Changing a minibinder against a Veillonellaceae Tat pathway signal sequence domain protein

A phenylalanine in one of the target's loops stands out at this site, with tyrosine, tryptophan and glutamate side chains from the binder gathered around it. The target is a Tat pathway signal sequence domain protein from Veillonellaceae, possibly a single domain of it, and the binder is a helical miniprotein of 84 residues. However believable they look, all the structures and binding effects here are computed, not measured.

Target sequence: MHVKKIATALFFSVLMTAAVGASGTYWQYDANTQIDMKSAKVSYKSGEKILTFRTVETAEDSISYCTYVYNAAEQTIQLQRMVTKTPTHQYESTFYPESVRTGNATIKARAHMAEMLMQHLGH

Starting binder: MALEKLKEAAEEILKSNAPYWELEMMLIALFVKIEKAYKKGELSKEEVKEIIELVEKESKDLEKRRRKYFEDFVEELEELIEEN

Backbone model:
């Protein structure tokens, strides 16, 4: 486990229940990634537009609930929170922002999701 | 999954320069594969120890924050074989 494993078990159960009950619309971005369209929120930090959104991401025997923070002006994308559930374990992790310009395909895809969401919201 | 494929997967993760969120995802996925093989009797306790030794050896000189991910992964494997 990553240093956040124990806290993740309690929070994951609560968050999963709340997220399932709160989210009504998911868009399938690719085979393994659904975007929670109602989670998308625009805010402003020092005059810069910030998009926060959540995804549900699946792998063979796990499911991850992710919160991303995107800053278009700075071209950064942050996986701010990831809660991953496997058959036997539950993990909660946080990460620093990553540069979209130098990021790999996964980072660029998340920035692309953010741009699509901002366009959808009329931003 | 054969031991050699699991060791190859671990080495690929160790050599990667993936961002930490991908590192986390890859290690969780590898742990699930090892756990399934171990609980099905397809991977022995000694074979899990071989993976542990490989990871400890090859992560030893990594930067402290990155090394911590592998230390946690090893700890999970140790718990797995101690409990079963």
């Amino acid at each position: 486990m990553h240093v956040k494993k124990i806290a993740t078990a309690l929070f994951f159960s609560v968050l999963m229940t709340a997220a399932v009950g709160a989210s009504g619309t998911y868009w399938q971005y690719d085979a393994n990634t659904q975007i929670d369209m109602k989670s998308a929120k625009v805010s402003y930090k020092s005059g810069e537009k910030i998009l926060t959104f959540r995804t549900v991401e699946t792998a063979e025997d796990s499911i991850s609930y992710c919160t991303y923070v995107y800053n278009a002006a700075e071209q950064t994308i942050q996986l701010q929170r990831m809660v991953t559930k496997t058959p036997t374990h539950q993990y909660e992790s946080t990460f620093y922002p990553e540069s979209v310009r130098t990021g790999n395909a996964t980072i660029k895809a998340r920035a692309h999701m953010a741009e699509m969401l901002m366009q959808h919201l009329g931003h | 999954m054969a031991l050699e494929k699991l060791k190859e997967a671990a080495e690929e993760i160790l050599k990667s320069n993936a961002p930490y969120w991908e590192l986390e995802m890859m290690l969780i996925a590898l742990f699930v594969k090892i756990e399934k093989a171990y609980k099905k009797g397809e991977l022995s306790k000694e074979e899990v120890k071989e993976i542990i030794e490989l990871v400890e050896k090859e992560s030893k000189d990594l930067e402290k924050r990155r090394r911590k991910y592998f230390e946690d992964f090893v700890e999970e494997l140790e718990e797995l074989i101690e409990e079963n």

The binder's second helix supplies most of the interface. Its Trp21 lies against the target's Tyr68, Ile77, Leu79, Ile107 and that phenylalanine, Phe95, while the fourth helix adds contacts alongside. Each mutant is made from, and compared with, the incumbent, meaning the best design so far. Changes are always in the binder, and they carry forward only if the mutant becomes the incumbent.

With valine in place of Glu76, predicted affinity decreases sharply. The glutamate, on the fourth helix, hydrogen bonds to the target's Tyr91 and rests against it. Valine is short and nonpolar and keeps no lasting contact, which suggests that reach, polarity or charge matters here.

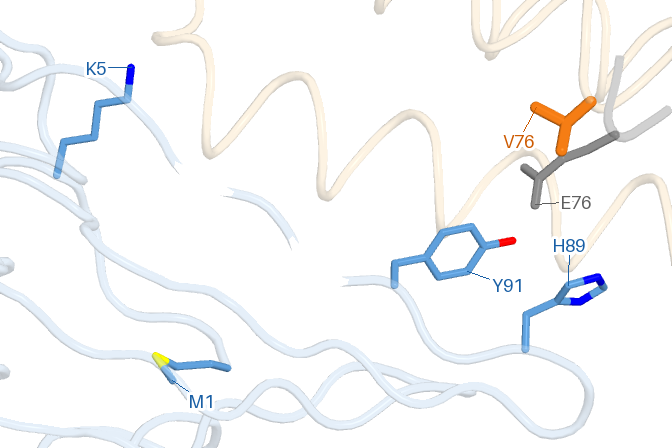
Valine in place of Glu76 near the target's Lys5 and Tyr91, with the old side chain gray, the new one orange and target residues blue. In every panel, a dashed line is a polar contact in that particular model; only those that persist from model to model count as bonds in the text.

Leucine in place of Phe31, on the second helix, is computed to be unfavorable. The phenylalanine lies against the target's His89, whereas leucine only grazes the target's Tyr91, and the binder's Glu76 loses its hold on that tyrosine too. A flat ring probably suits the histidine better than a branched chain does.

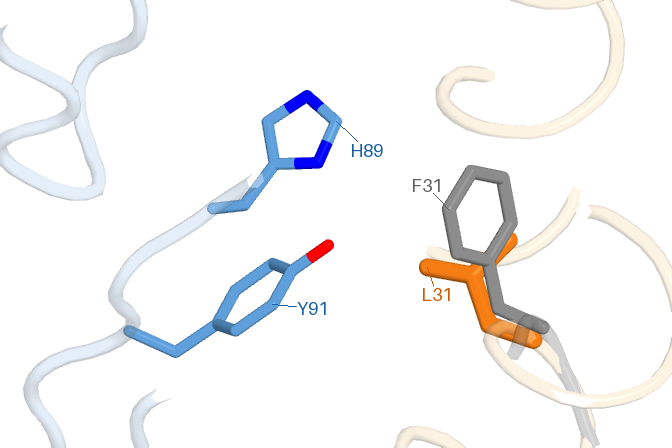
Leucine in place of Phe31, with the target's His89 and Tyr91.

Serine in place of Tyr69 makes the binder much less likely to bind, by the model. This fourth-helix tyrosine only brushes the target's His2 and Phe95, and serine makes no steady contact. So small a loss does not explain the result, though the ring may help support the binder's own fold.

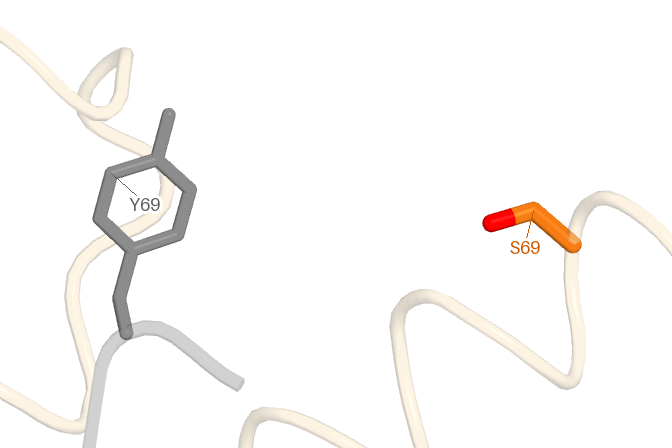
Serine in place of Tyr69, with the old binder laid onto the new pose and no target residue close enough to draw.

A mutant combines arginine in place of Tyr20, Lys68 and Glu76 with methionine in place of Phe73, and the modelled interface deteriorates badly. The pose shifts. Arg20 only skims the target's Phe95, where the tyrosine sits firmly, and Arg76 touches the target's Tyr91 without the hydrogen bond. Positions 68 and 73 make no steady target contact in either form. No single change can be blamed.

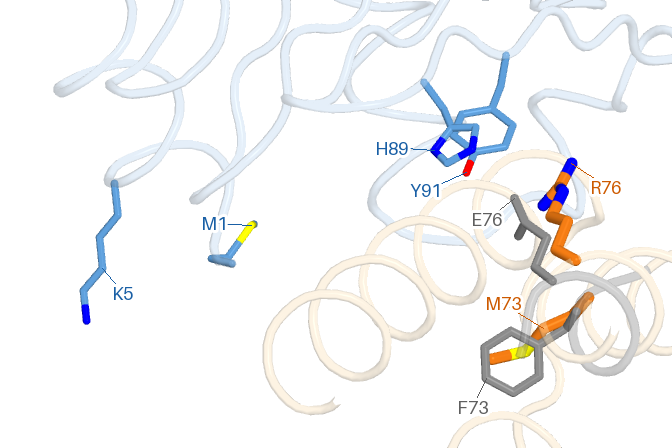
Arginine in place of Glu76 and methionine in place of Phe73, with the target's Lys5, His89 and Tyr91.

With asparagine in place of Pro19, computed binding goes up. In the loop before the second helix, proline leans only on the target's Ile107. Asparagine keeps that contact and also meets the target's Asn104, forming a hydrogen bond that proline's side chain cannot offer. The binder's Trp21 gains contact with the target's Glu98 as well. The added polar pairing is a likely source of the gain, and this mutant becomes the incumbent.

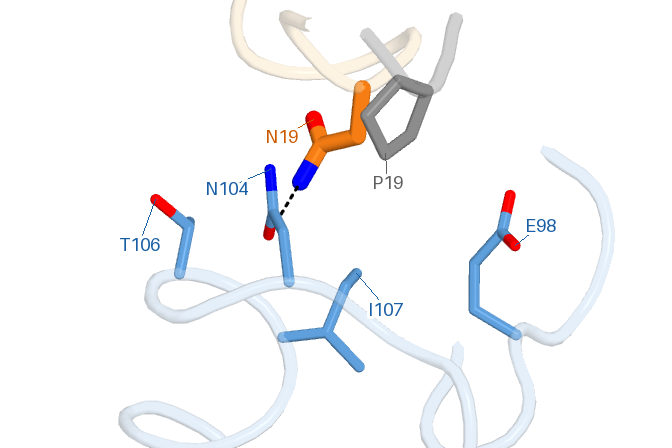
Asparagine in place of Pro19, with the target's Glu98, Asn104, Thr106 and Ile107.

Proline in place of Glu76 is computed to be highly unfavorable. In the incumbent, the glutamate touches the target's Lys5 and hydrogen bonds to its Tyr91. Proline holds neither, and the pose moves. Lacking a backbone amide hydrogen, it may also distort the helix.

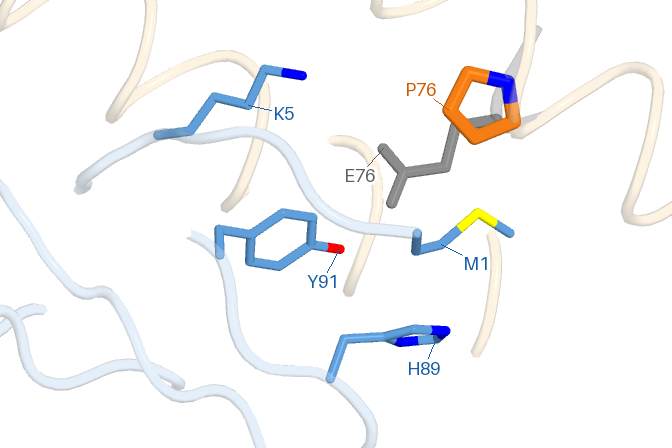
Proline in place of Glu76, with the target's Lys5, His89 and Tyr91.

Predicted affinity decreases steeply with leucine in place of Tyr20 and Glu24, proline in place of Glu22 and arginine in place of Phe31. Pro22 gives up the glutamate's hydrogen bonds to the target's Asn104 and Thr106, Leu24 loses the one to the target's Ser93, and Leu20 hardly reaches the target's Phe95. The binder's Asn19 switches its hydrogen bond from the target's Asn104 to Glu98. Arg31 adds a bond to the target's His89, but the gains evidently fall short of the combined losses.

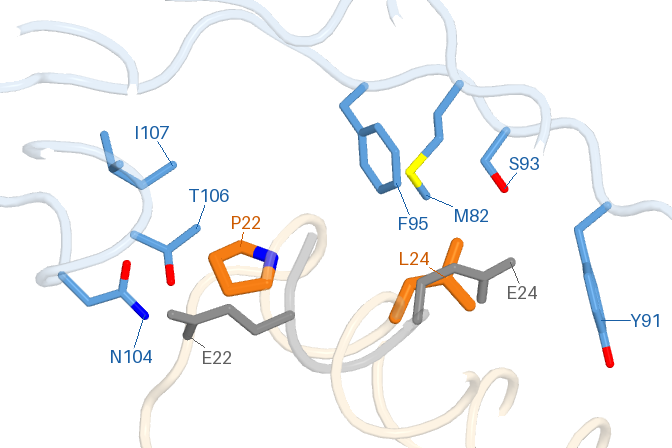
Leucine in place of Glu24 and proline in place of Glu22, with the target's Met82, Ser93, Phe95, Asn104 and Thr106.

Glutamine in place of Asn17, tryptophan in place of Phe31, glutamate in place of Lys36 and valine in place of Arg65 leave the binder far less likely to bind, by the model. No reliable pose emerges, so the new contacts are unknown. In the incumbent, Lys36 forms a salt bridge with the target's Asp61, Phe31 meets its His89 and Arg65 its Tyr96, while Asn17 is marginal. Charge repulsion at position 36 is one possible cause among several.

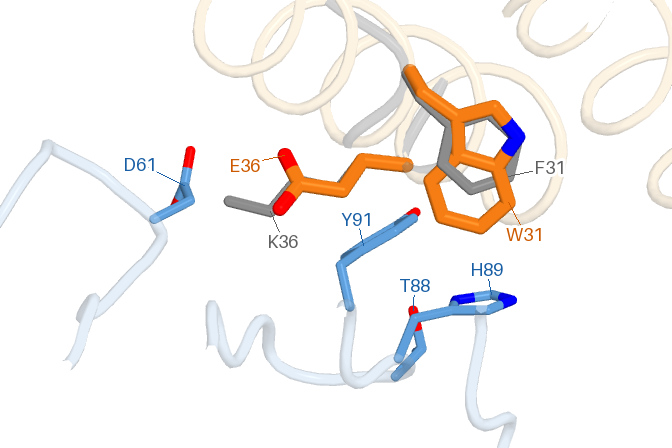
Tryptophan in place of Phe31 and glutamate in place of Lys36, laid onto the earlier pose, with the target's Asp61, Thr88 and His89.

When the change is methionine in place of Glu76, computed binding goes down a long way. Methionine lies against the target's Ile6 and Tyr91, but loses the hydrogen bond and the contact with the target's Lys5. Length and nonpolar contact seem unable to substitute for the carboxylate.

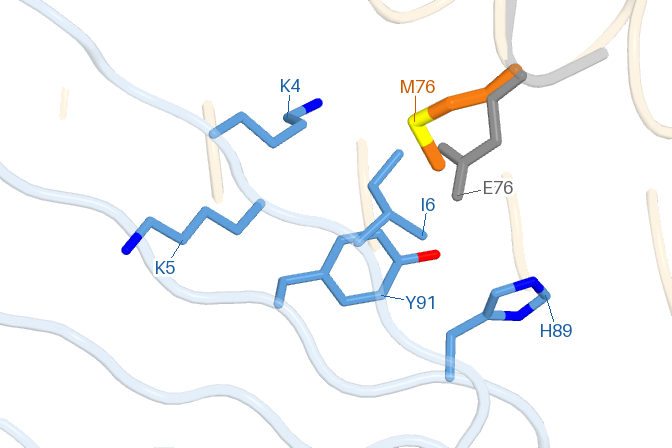
Methionine in place of Glu76, with the target's Lys5, Ile6 and Tyr91.

The modelled interface deteriorates with phenylalanine in place of Leu23, isoleucine in place of Arg65, alanine in place of Tyr69 and aspartate in place of Glu76. The smaller residues at 65 and 69 lose the target's Tyr96 and Phe95, respectively, and Asp76 scarcely reaches the target's Tyr91. Position 23 has no steady contact before or after. The fourth helix thus loosens at several points whose effects cannot be separated.

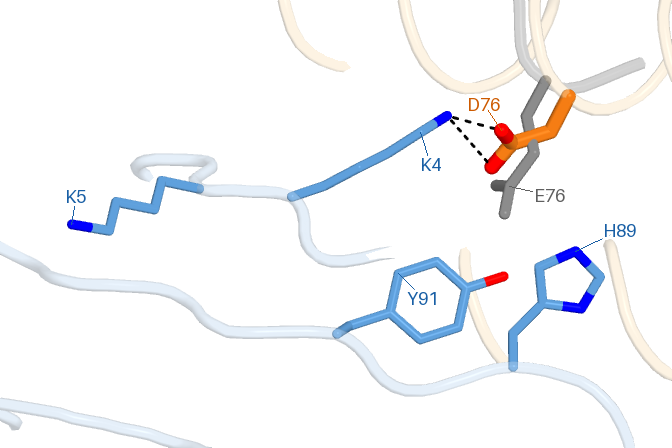
Aspartate in place of Glu76, with the target's Lys5, His89 and Tyr91.

Lysine in place of Glu24 leaves predicted affinity about the same, and the incumbent stays. The hydrogen bond to the target's Ser93 goes, but lysine still lies along the target's Met82 and Phe95. Since even a charge reversal is tolerated, this second-helix position may contribute mostly through its carbon chain.

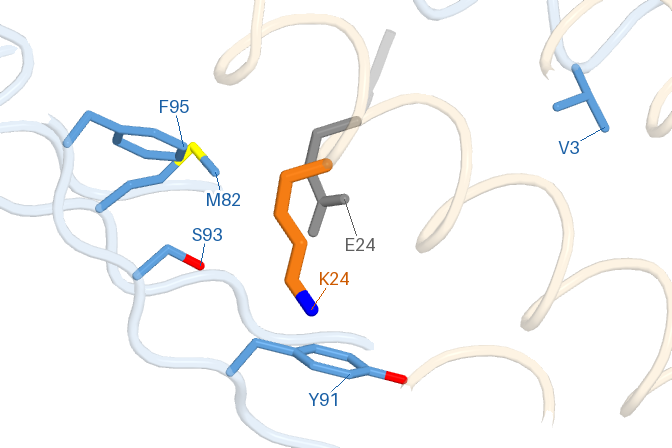
Lysine in place of Glu24, with the target's Met82, Ser93 and Phe95.

Histidine in place of Glu35, farther along that helix, is computed to be roughly neutral and is not kept. Both residues touch the target's Thr88, but only glutamate hydrogen bonds to it. That bond appears dispensable, perhaps because water competes for it near the edge of the interface.

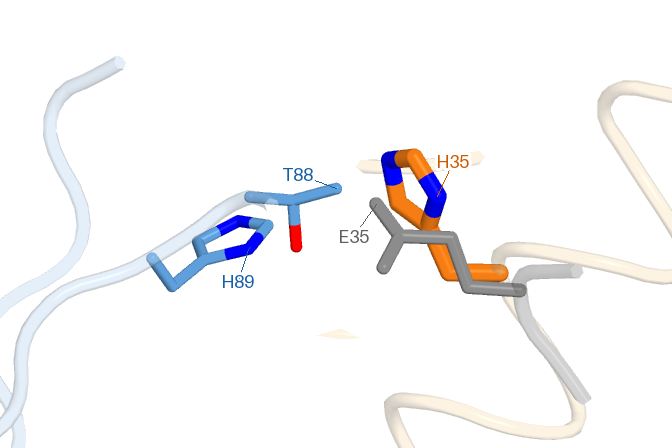
Histidine in place of Glu35, with the target's Thr88 and His89.

A mutant with arginine in place of Glu22, tyrosine in place of Glu24 and glutamine in place of Lys33 and Asp72 is much less likely to bind, by the model. Arg22 loses the hydrogen bonds to the target's Asn104 and Thr106, and the binder's Asn19 loses its bond to Asn104 too. Tyr24 keeps the glutamate's neighbors without its hydrogen bond, Gln72 drops a bond to the target's His2, and Gln33 gives up only a faint contact. The disrupted network around the target's Asn104 is a plausible cause, but is not tested alone.

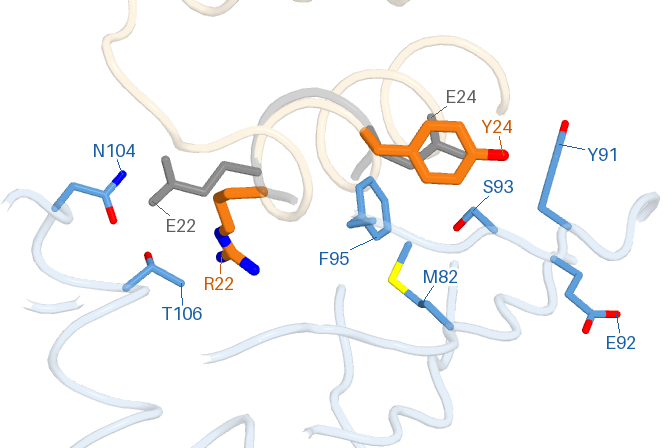
Tyrosine in place of Glu24 and arginine in place of Glu22, with the target's Met82, Ser93, Phe95, Asn104 and Thr106.

Leucine in place of Lys7 and Met25, alanine in place of Leu77 and lysine in place of Glu78 are introduced together, and predicted affinity increases. Only position 25 steadily touches the target, where methionine meets Met82 and Thr84 and leucine retains just Met82. The contacts do not account for the gain, and no one change can take the credit. All four carry forward in the new incumbent.

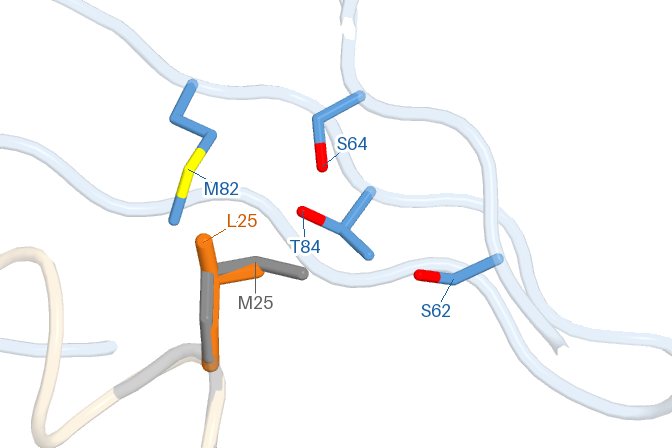
Leucine in place of Met25, with the target's Met82 and Thr84.

Computed binding holds steady with aspartate in place of Glu24, so the incumbent remains. The shorter acid still hydrogen bonds to the target's Ser93 and touches its Met82 and Phe95, while the binder's Leu25 picks up the target's Thr84. Exact length seems unimportant here.

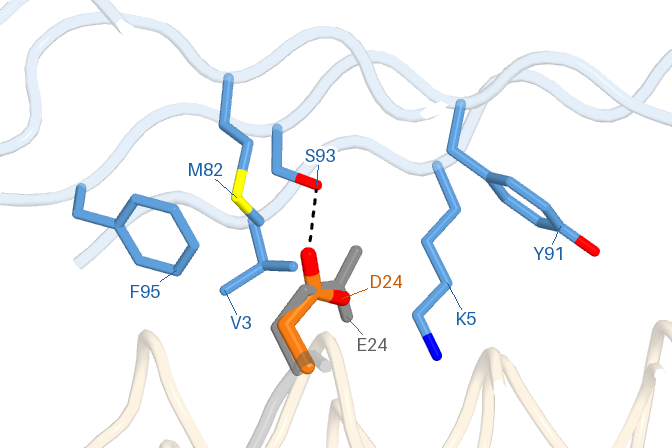
Aspartate in place of Glu24, with the target's Met82, Ser93 and Phe95.

With valine in place of Glu24, the modelled interface is essentially as good as before, and the change is set aside. Valine loses the target's Ser93 but keeps its Met82 and Phe95. Acidic, basic and nonpolar residues all preserve that packing, which suggests it matters more than the hydrogen bond.

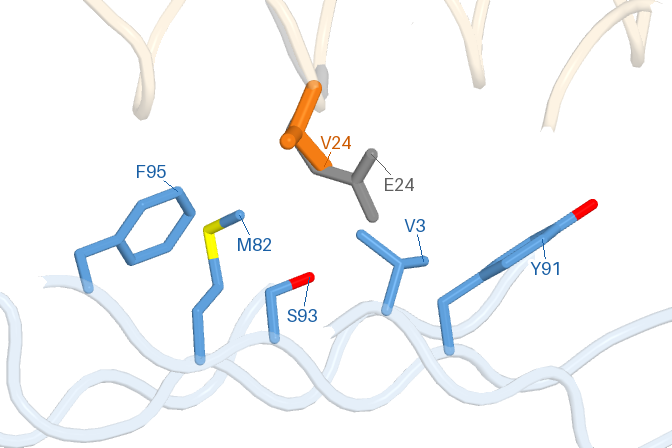
Valine in place of Glu24, with the target's Met82, Ser93 and Phe95.

Tyrosine in place of Asn17, asparagine in place of Val32, threonine in place of Lys68 and lysine in place of Glu76 are together computed to be unfavorable. The incumbent's Glu76 forms a salt bridge with the target's Lys5 and a hydrogen bond to its Tyr91, and lysine loses both. Asn32 only grazes the target's Asp61 and Thr86, where valine sits snugly. The binder's Phe31 leaves the target's His89 as Glu35 bonds to it, and contacts at 17 and 68 hardly alter. Like charges meeting at position 76 may contribute, though the changes are not separated.

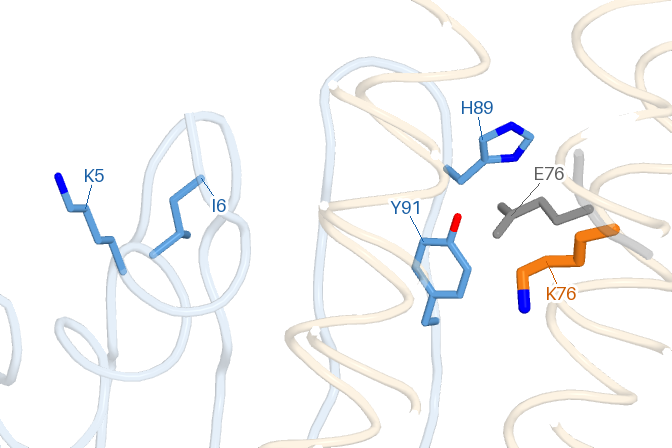
Lysine in place of Glu76, with the target's Lys5, His89 and Tyr91.

Aspartate in place of Glu76, this time alone, leaves the binder about as likely to bind, by the model, and the incumbent stands. Aspartate loses the target's Tyr91 but keeps the salt bridge to its Lys5. The binder's Tyr69 also gains a hydrogen bond to the backbone of the target's Met1, and Asp72 settles against the target's His2. Set beside valine, proline and methionine, this suggests that negative charge counts for more than the bond to the tyrosine, though the new contacts may compensate.

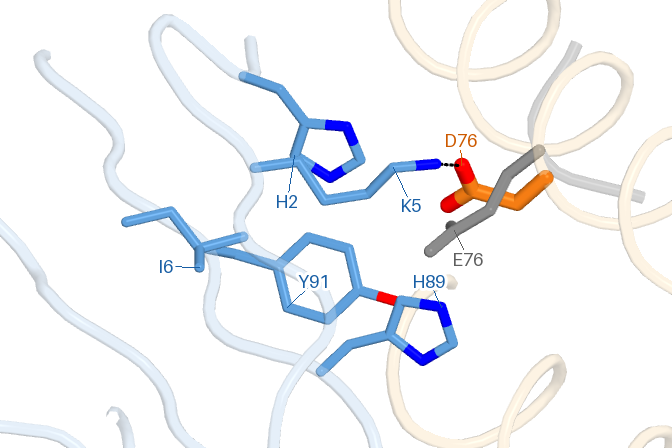
Aspartate in place of Glu76, with the target's His2, Lys5 and Tyr91.

With aspartate in place of Val32, computed binding goes down. The acid hydrogen bonds to the target's Thr86 and Thr88 but loses valine's contact with the target's Asp61, which may repel it. Nearby, the binder's Glu35 displaces Phe31 at the target's His89, and Glu76 loses its bond to the target's Tyr91. New hydrogen bonds evidently need not repay what they disturb.

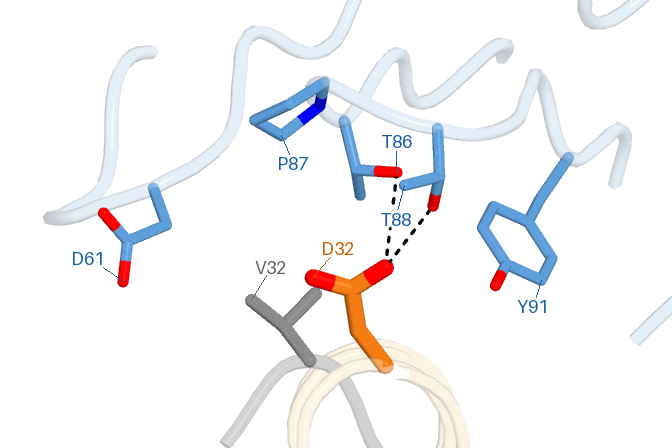
Aspartate in place of Val32, with the target's Asp61, Thr86, Thr88 and Tyr91.

The best design overall carries asparagine in place of Pro19, leucine in place of Lys7 and Met25, alanine in place of Leu77 and lysine in place of Glu78. Its interface is modelled with confidence, and it is predicted to bind far better than the starting binder.

Final binder: MALEKLLEAAEEILKSNANYWELELMLIALFVKIEKAYKKGELSKEEVKEIIELVEKESKDLEKRRRKYFEDFVEEAKELIEEN

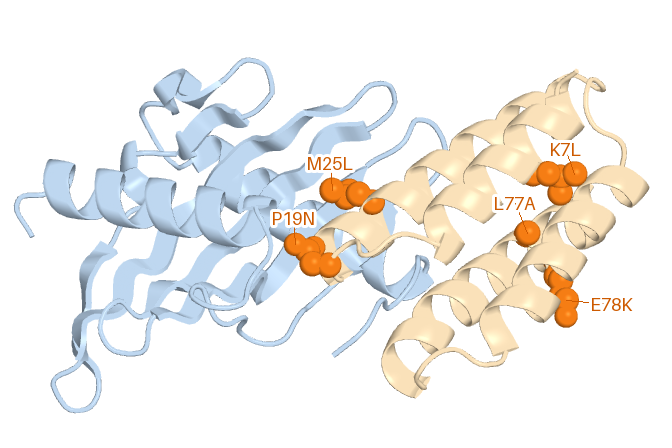
The whole final complex, with the target pale blue, the binder pale orange and the side chains that differ from the start as orange spheres.

Against this target, the predictions favor a nonpolar center flanked by matched polar groups. The binder's Trp21 has the broadest contacts, with Tyr20, Leu25 and Ile28 extending the packing over the target's Phe95, Met82, Thr84 and Tyr91, although Trp21 and Ile28 are never varied. Asparagine at binder position 19 is favored for pairing with the target's Asn104, and Glu22 bonds in the same region, though it is only changed alongside other residues. Position 76 does best with an acid facing the target's Lys5. The model also prefers an aromatic ring at 31 against the target's His89, a small nonpolar residue at 32, and tyrosine at 69, which in the final design rests on the target's Val3 and Phe95.

Binder position 24 tolerates varied side chains that still touch the target's Met82 and Phe95, and position 35 accepts histidine as well as glutamate. The predictions argue against removing the acid at 76, shrinking the rings at 31 and 69, and placing negative charge at 32 beside the target's Asp61.